# Side-chain replacements in a nanobody designed against an FDX-ACB domain

The target was the FDX-ACB domain of the phenylalanine–tRNA ligase beta subunit from *Prochlorococcus marinus*.

Target sequence: PTVPYMERDIALIHSKKYSSLEIMGLIKKTGRPLLEKVELIDRYEGSSMPEDEISQAFRIRYRDAKKTLVEKDINPIHEKIRNALKEKIKAELR

Starting nanobody (numbered sequentially along the chain): EVQLVESGGGLVQPGGSLRLSCAASGYTSSIFYTGWYRQAPGKGREFVAAIYRSGSTRYADSVKGRFTISRDNSKNTVYLQMNSLRAEDTAVYYCAAYLVPDLRNLYWGQGTQVTVSS

The two are predicted to dock like this:
Amino acid sequence: PTVPYMERDIALIHSKKYSSLEIMGLIKKTGRPLLEKVELIDRYEGSSMPEDEISQAFRIRYRDAKKTLVEKDINPIHEKIRNALKEKIKAELR
Amino acid sequence: EVQLVESGGGLVQPGGSLRLSCAASGYTSSIFYTGWYRQAPGKGREFVAAIYRSGSTRYADSVKGRFTISRDNSKNTVYLQMNSLRAEDTAVYYCAAYLVPDLRNLYWGQGTQVTVSS
């Protein structure tokens, strides 16, 4: 693949009852078709957090096989992902 | 950086009420989270209540229904209204804040003593 990609990070605080796999699954489903991959880049679970919550950050790679993406191409889908996390995971977005 | 100053502590009888204040100064627009914690003699520091920038609140089970956290953004102040106080609520109460973007650096106040005794 010769077409460049764009990356964006999402950081959130959420209940421990949602696994990283569930969160990444929601991101992947919501990020179609431009989402190429998502990876967990940071996880923090400290005693100073509310007892049942953790902080995680995910890196999202966006790519279209035939088009060099610009900000206006990904902003709507990135916001859709943020809203889905807020609504379905009840995440506090950073 | 942010500075936090607690006030409102004191001596109160069981069943009484107190309102704690946590006044913030400095880079207050960066505050993502303000929380109250307490430490009783000989015990570890424990979470009491918190308010996120979004307005969402969290409470420890031991204080639900008795304590209410709130925020006045015009005064950069977070309040903890403590009702139906019990002897086991006796502790030094601390406010603390997380700033965006790094939640690993918690900024603490100096604490205010709350004593519940007859």

Nothing was measured: all structures and effects on binding were computed.

## R58P + Y98F

In the starting binder, the initial reference, R58 lay against target P50 and formed salt bridges with target E53 and E92. Y98 hydrogen-bonded to target S48 and touched M49. Following R58P + Y98F, the binder was predicted to bind less tightly. No reliable pose emerged; the lost charge, the lost hydroxyl or proline's backbone constraint could have been responsible.

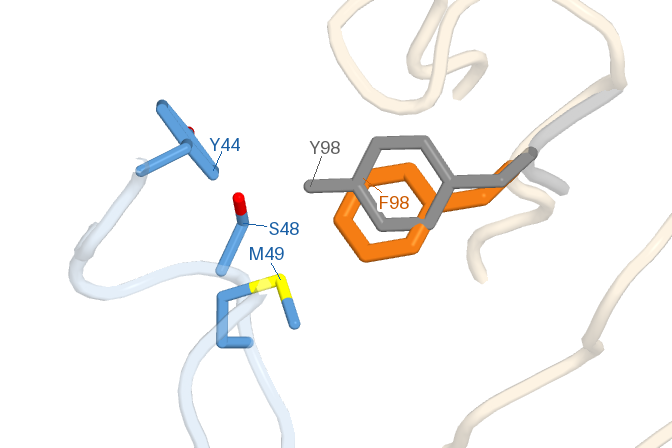
Y98F near target Y44, S48 and M49, with the old side chain gray, the new one orange and target residues blue. Throughout, dashed lines are the polar contacts of just the one model drawn; the text goes by what most predictions agree on, which may be fewer bonds.

## V100T

V100, in the binder's CDR3, had no persistent target contact. Once V100T was made, the modelled grip was about as tight as that of the reference. Threonine likewise found no steady partner, which may explain the tolerance, although binder F32 lost contact with target E92, L93 and R94. The reference was retained.

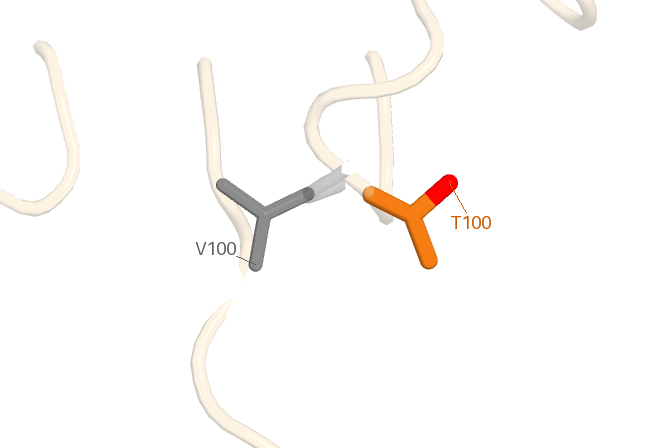
V100T, with no target residue near enough to draw.

## S54D

S54, in CDR2, hydrogen-bonded to target E92. The sequence containing S54D was predicted to bind more loosely. Its placement was uncertain, but exchanging a hydrogen-bond donor for a carboxylate beside a glutamate probably introduced repulsion.

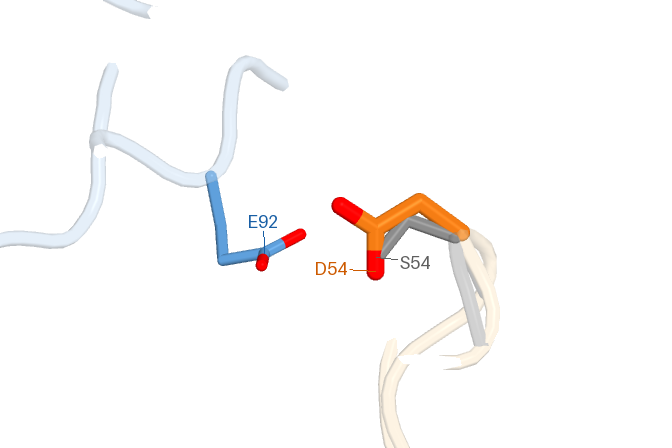
S54D laid onto the reference pose, beside target E92.

## Y33L + Y52R

Binder Y33 rested on target P50, while Y52 contacted target I13 and E92 and hydrogen-bonded to E53. Swapped into the reference, Y33L + Y52R impaired predicted binding. The complex could not be modelled confidently. Arginine's attraction to the nearby glutamates may have failed to compensate for removing two aromatic rings.

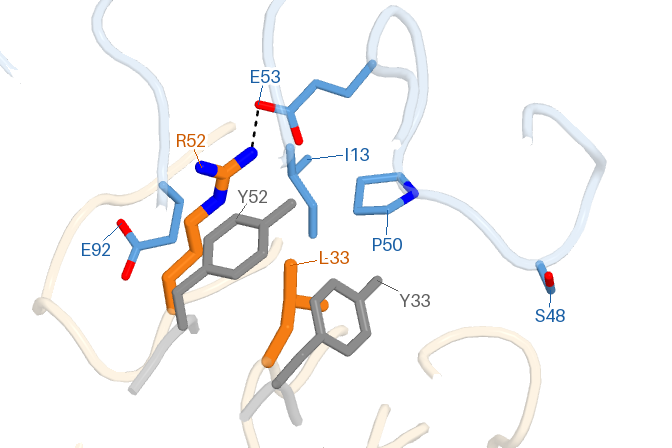
Y33L + Y52R with target I13, S48, P50, E53 and E92.

## R58Q

This design changed only binder R58, the salt-bridge partner of target E53 and E92. In this binder, R58Q reduced predicted binding. No dependable pose was obtained. Glutamine is polar but neutral, so the result suggested that these glutamates favor arginine's charge and reach.

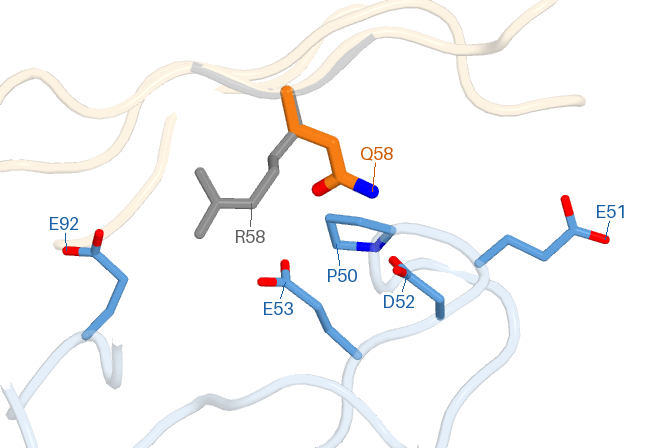
R58Q laid onto the reference pose, with target P50, E51, D52, E53 and E92.

## F32R + Y33R

In CDR1, F32 packed against target I13, E92, L93 and R94, and Y33 against target P50. Computed affinity after F32R + Y33R was reduced. The new contacts remained unresolved, but two charged side chains were plausibly poor substitutes for rings covering nonpolar surface, particularly near target R94.

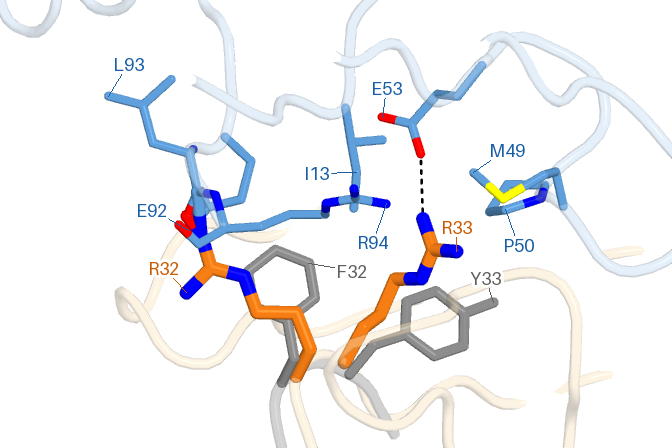
F32R + Y33R with target residues including I13, P50, L93 and R94.

## F32V + Y52H

Binder F32 and Y52 both touched target I13 and E92. Following F32V + Y52H, the binder was expected to bind less tightly. It adopted no well-defined pose. The smaller side chains may have covered this shared patch less fully, although their effects could not be separated.

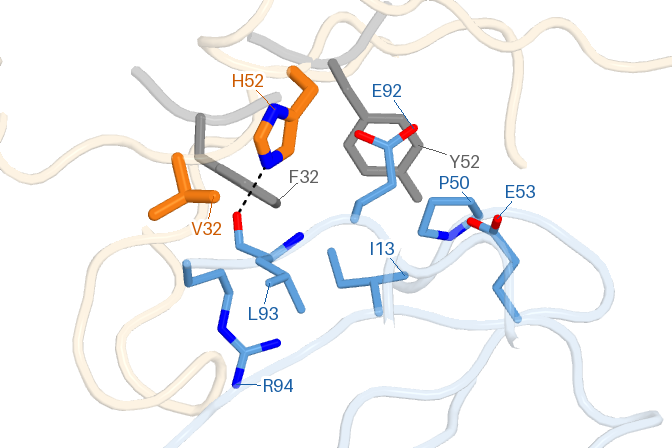
F32V + Y52H with target I13, P50, E53, E92, L93 and R94.

## Y33F + V100T

Binder Y33 contacted target P50, whereas V100 had no steady partner. Once Y33F + V100T was introduced, the binder was predicted to grip more tightly, and it became the reference. F33 reached target I13 as well as P50, T100 grazed target R94, and binder Y98 gained packing against target S48. Because V100T alone had been neutral, Y33F was the likelier contributor, perhaps because a ring without a hydroxyl better suited these nonpolar neighbors.

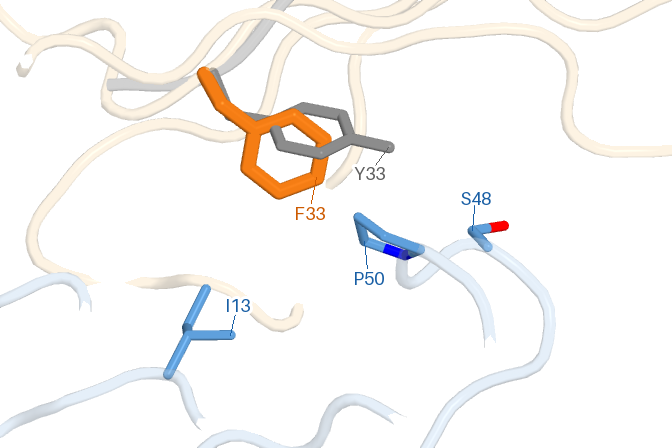
Y33F with target I13, S48 and P50.

## Y52W + L103I

Y52 contacted target I13, E53 and E92; L103 had touched target I13 and R94 in the starting complex. The sequence containing Y52W + L103I was predicted to bind far more loosely, and no trustworthy pose was found. Tryptophan's bulk or isoleucine's branching near the backbone might have disturbed the fit around target I13.

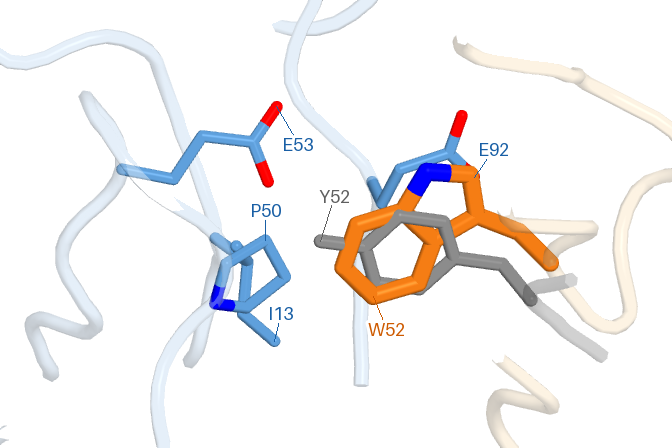
Y52W with target I13, P50, E53 and E92.

## R104N

R104, in CDR3, formed a salt bridge with target D42 and lay against Y44. Introduced into the reference, R104N impaired modelled binding. Asparagine only brushed target Y44, while binder Y98 and L103 lost their packing against target M49 and I13, respectively. A short, neutral side chain apparently could supply neither arginine's ion pair nor its packing surface.

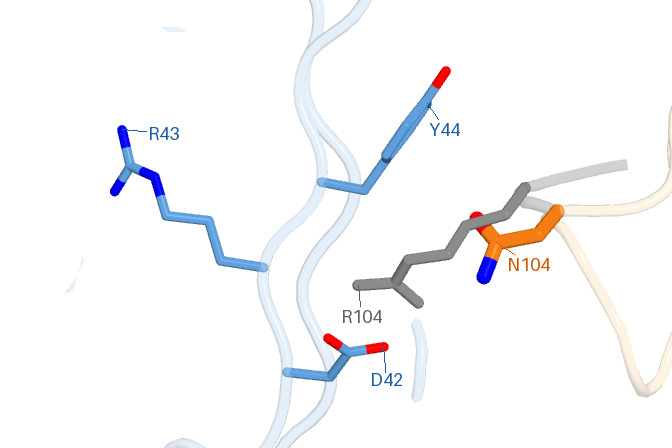
R104N with target D42, R43 and Y44.

## S30M + R53S

Neither S30 nor R53 of the binder touched the target consistently. In this binder, S30M + R53S boosted predicted binding, and both replacements were carried forward. M30 and binder L99 made backbone hydrogen bonds to target R94, and binder P101 gained packing against target A11 and L12; S53 had no steady partner. Binder F33 lost target I13, and Y98 lost its packing against target S48 and M49. The loops seemed to have resettled, but neither replacement could be credited alone.

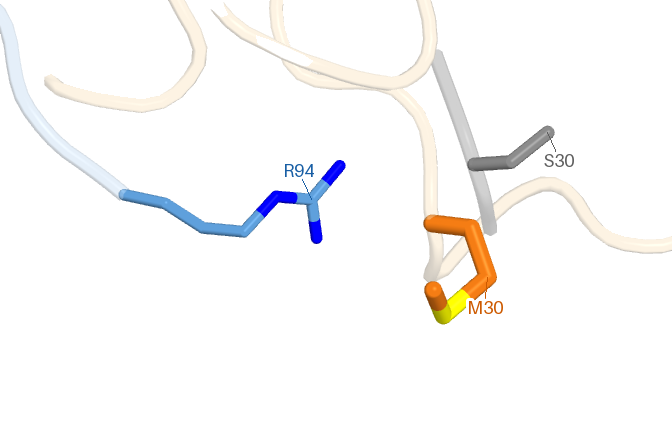
S30M with target R94.

## Y98S

Binder Y98 now retained only its hydrogen bond to target S48. Predicted affinity after Y98S was greatly improved, making this design the reference. Serine itself made no lasting contact. However, binder L103 gained a backbone hydrogen bond to target S48, while R104 gained a hydrogen bond to the backbone of target R43 and packing against Y44. Removing the bulky ring probably let CDR3 settle closer to the target.

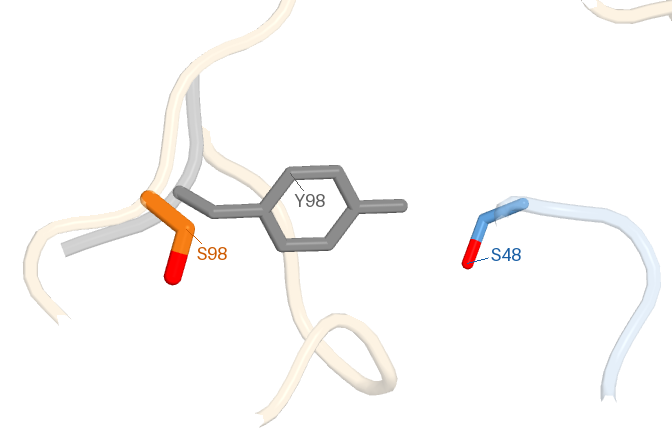
Y98S with target S48.

## Y52K + D102N

Y52 hydrogen-bonded to target E53, and binder D102 sat near the like-charged target D42. Following Y52K + D102N, the binder was predicted to bind far less tightly. K52 kept the packing against target I13 and E92 and formed a salt bridge with E53; N102 skimmed target D42 and S55. Binder S56 and R58 lost their hydrogen bond and salt bridge to target E92, which may have outweighed the seemingly better charge pairing.

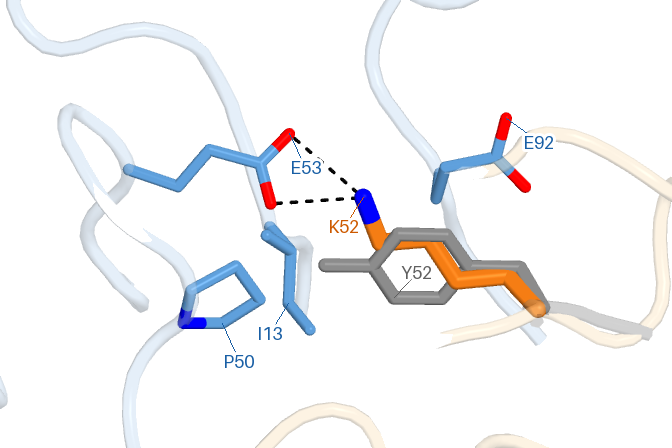
Y52K with target I13, P50, E53 and E92.

## S54D + R58P

Binder S54 and R58 both engaged target E92, and R58 also paired with target E53. Once S54D + R58P was made, the computed grip was far looser than that of the reference. No pose was reliable, but adding an acid while removing a positive charge probably disfavored the approach to these glutamates, consistent with the earlier designs.

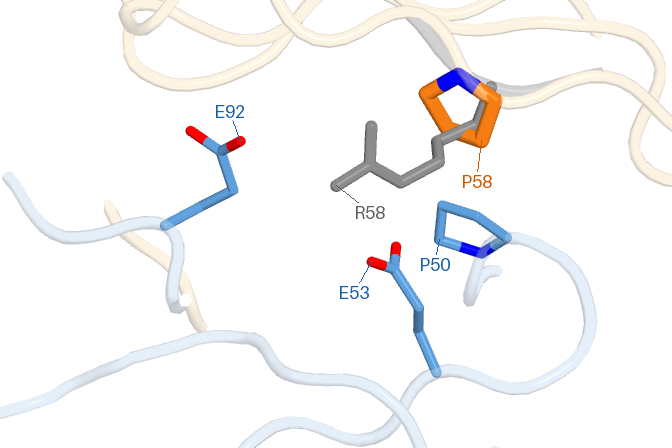
R58P laid onto the reference pose, with target P50, E53 and E92.

## F33G + P101T

F33 covered target P50, while P101 lay against target A11, L12 and I13 and made a backbone hydrogen bond to S55. The sequence containing F33G + P101T was predicted to bind far more loosely. T101 preserved proline's contacts and added target L93, whereas G33 held none. Binder L103 traded packing on target Y44 for S48, and binder D61 gained packing on target E51. Losing the ring was a plausible cause, though greater loop flexibility could also have contributed.

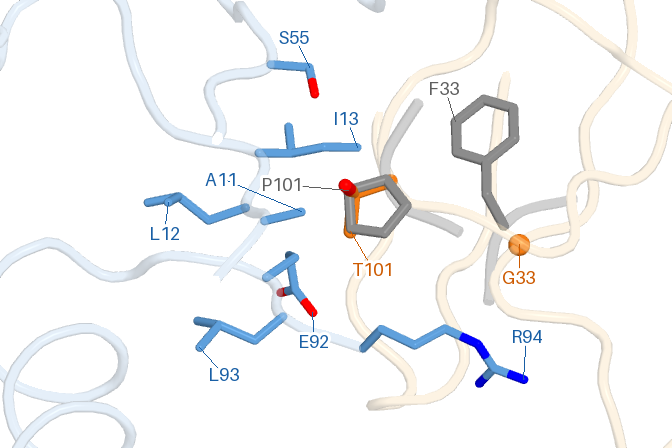
F33G + P101T with target residues including A11, L12, I13, S55 and L93.

## Y52N + D102P

Y52 touched target I13, E53 and E92, and D102 neighbored target D42. Swapped into the reference, Y52N + D102P severely impaired predicted binding. N52 kept only target E92, and P102 scarcely reached target D42 and S55. Hydrogen bonds from binder P101 to target S55 and from R104 to target R43 disappeared, as did L103 packing on target Y44, suggesting that proline distorted CDR3. Neither replacement was tested alone.

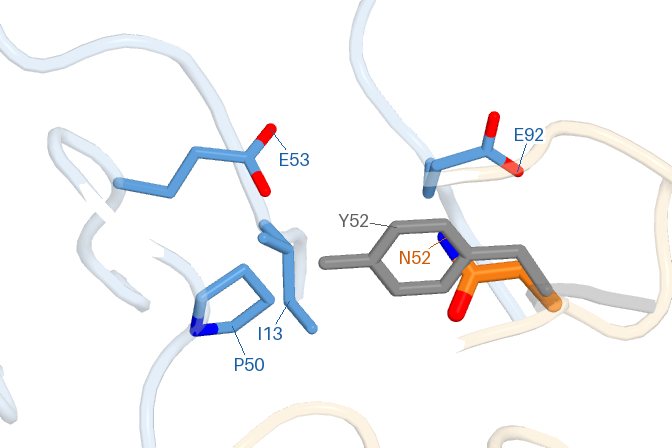
Y52N with target I13, P50, E53 and E92.

## S29N + Y59S

Binder S29 and Y59 made only glancing contact with target R94 and E51, respectively. In this binder, S29N + Y59S did not appreciably alter predicted binding, and the reference stood. N29 had no steady contact and S59 still grazed target E51, consistent with both positions being peripheral.

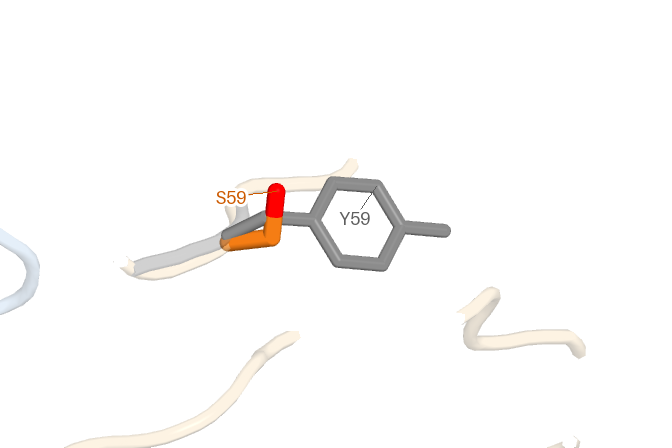
Y59S, with no target residue close enough to be shown.

## S29P + L99W

S29 brushed target R94, to which binder L99 made a backbone hydrogen bond. Computed affinity after S29P + L99W was essentially unchanged, and the pair was not adopted. P29 made no stable contact and binder L103 lost target Y44, but W99 kept the hydrogen bond, presumably because a backbone interaction depends little on the side chain.

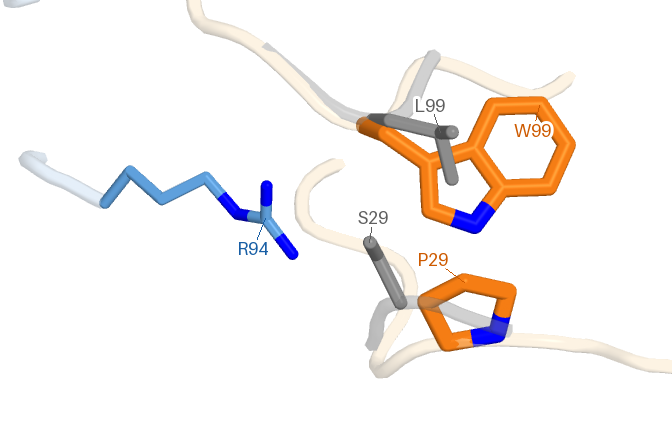
S29P + L99W with target R94.

## S29T + Y52L

S29 lightly touched target R94, while Y52 packed against target I13 and E92 and hydrogen-bonded to E53. Following S29T + Y52L, the binder was predicted to bind about as tightly as the reference, which was kept. T29 still grazed target R94, L52 retained only target E92, and binder L103 gained packing against target S48. Tyrosine's ring and hydrogen bond thus appeared dispensable here, so earlier losses may have reflected the particular substitutes or their accompanying replacements.

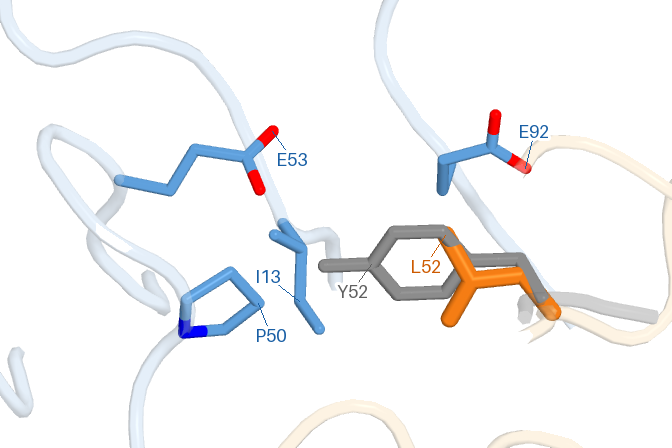
Y52L with target I13, P50, E53 and E92.

## S30M + Y33F + R53S + Y98S + V100T

The best design overall carried these five replacements. It was predicted to bind far more tightly than the starting nanobody, with a confidently modelled interface.

Final sequence: EVQLVESGGGLVQPGGSLRLSCAASGYTSMIFFTGWYRQAPGKGREFVAAIYSSGSTRYADSVKGRFTISRDNSKNTVYLQMNSLRAEDTAVYYCAASLTPDLRNLYWGQGTQVTVSS

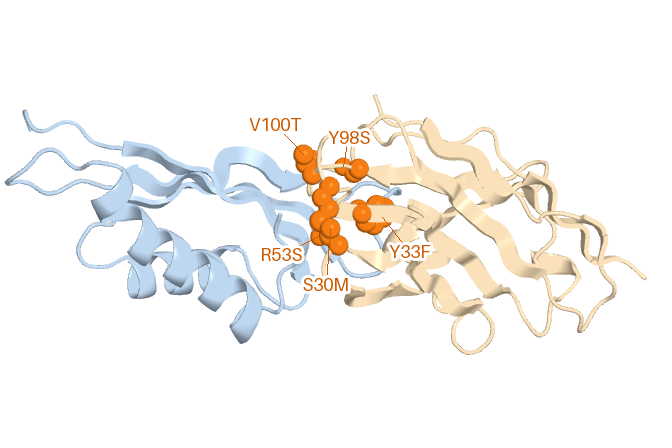
The final complex, with the target pale blue, the binder pale orange and side chains that differ from the start as orange spheres.

The predictions favored nonpolar binder side chains over the target's nonpolar patches: F32, P101 and L103 around target I13, and F33 and F47 on target P50. Target acids were best met by positive charges and hydrogen-bond donors, with R58 bridging target E53 and E92, S54 and S56 bonding to target E92, and R104 pairing with target D42. A small residue at binder position 98 was strongly favored over tyrosine, apparently helping CDR3 bond to target R43 and S48. Binder Y37 also held target S48, and backbone hydrogen bonds secured target S55 and R94.

Binder positions 29, 59, 99 and 100 tolerated the replacements tried, and position 52 accepted leucine. The predictions disfavored an acid at 54 and removal of either R58 or R104. On the evidence of paired replacements only, they also argued against losing the rings at 32 and 33, placing charged, strongly polar or bulkier residues at 52, and replacing D102, despite its like-charged neighbor on the target.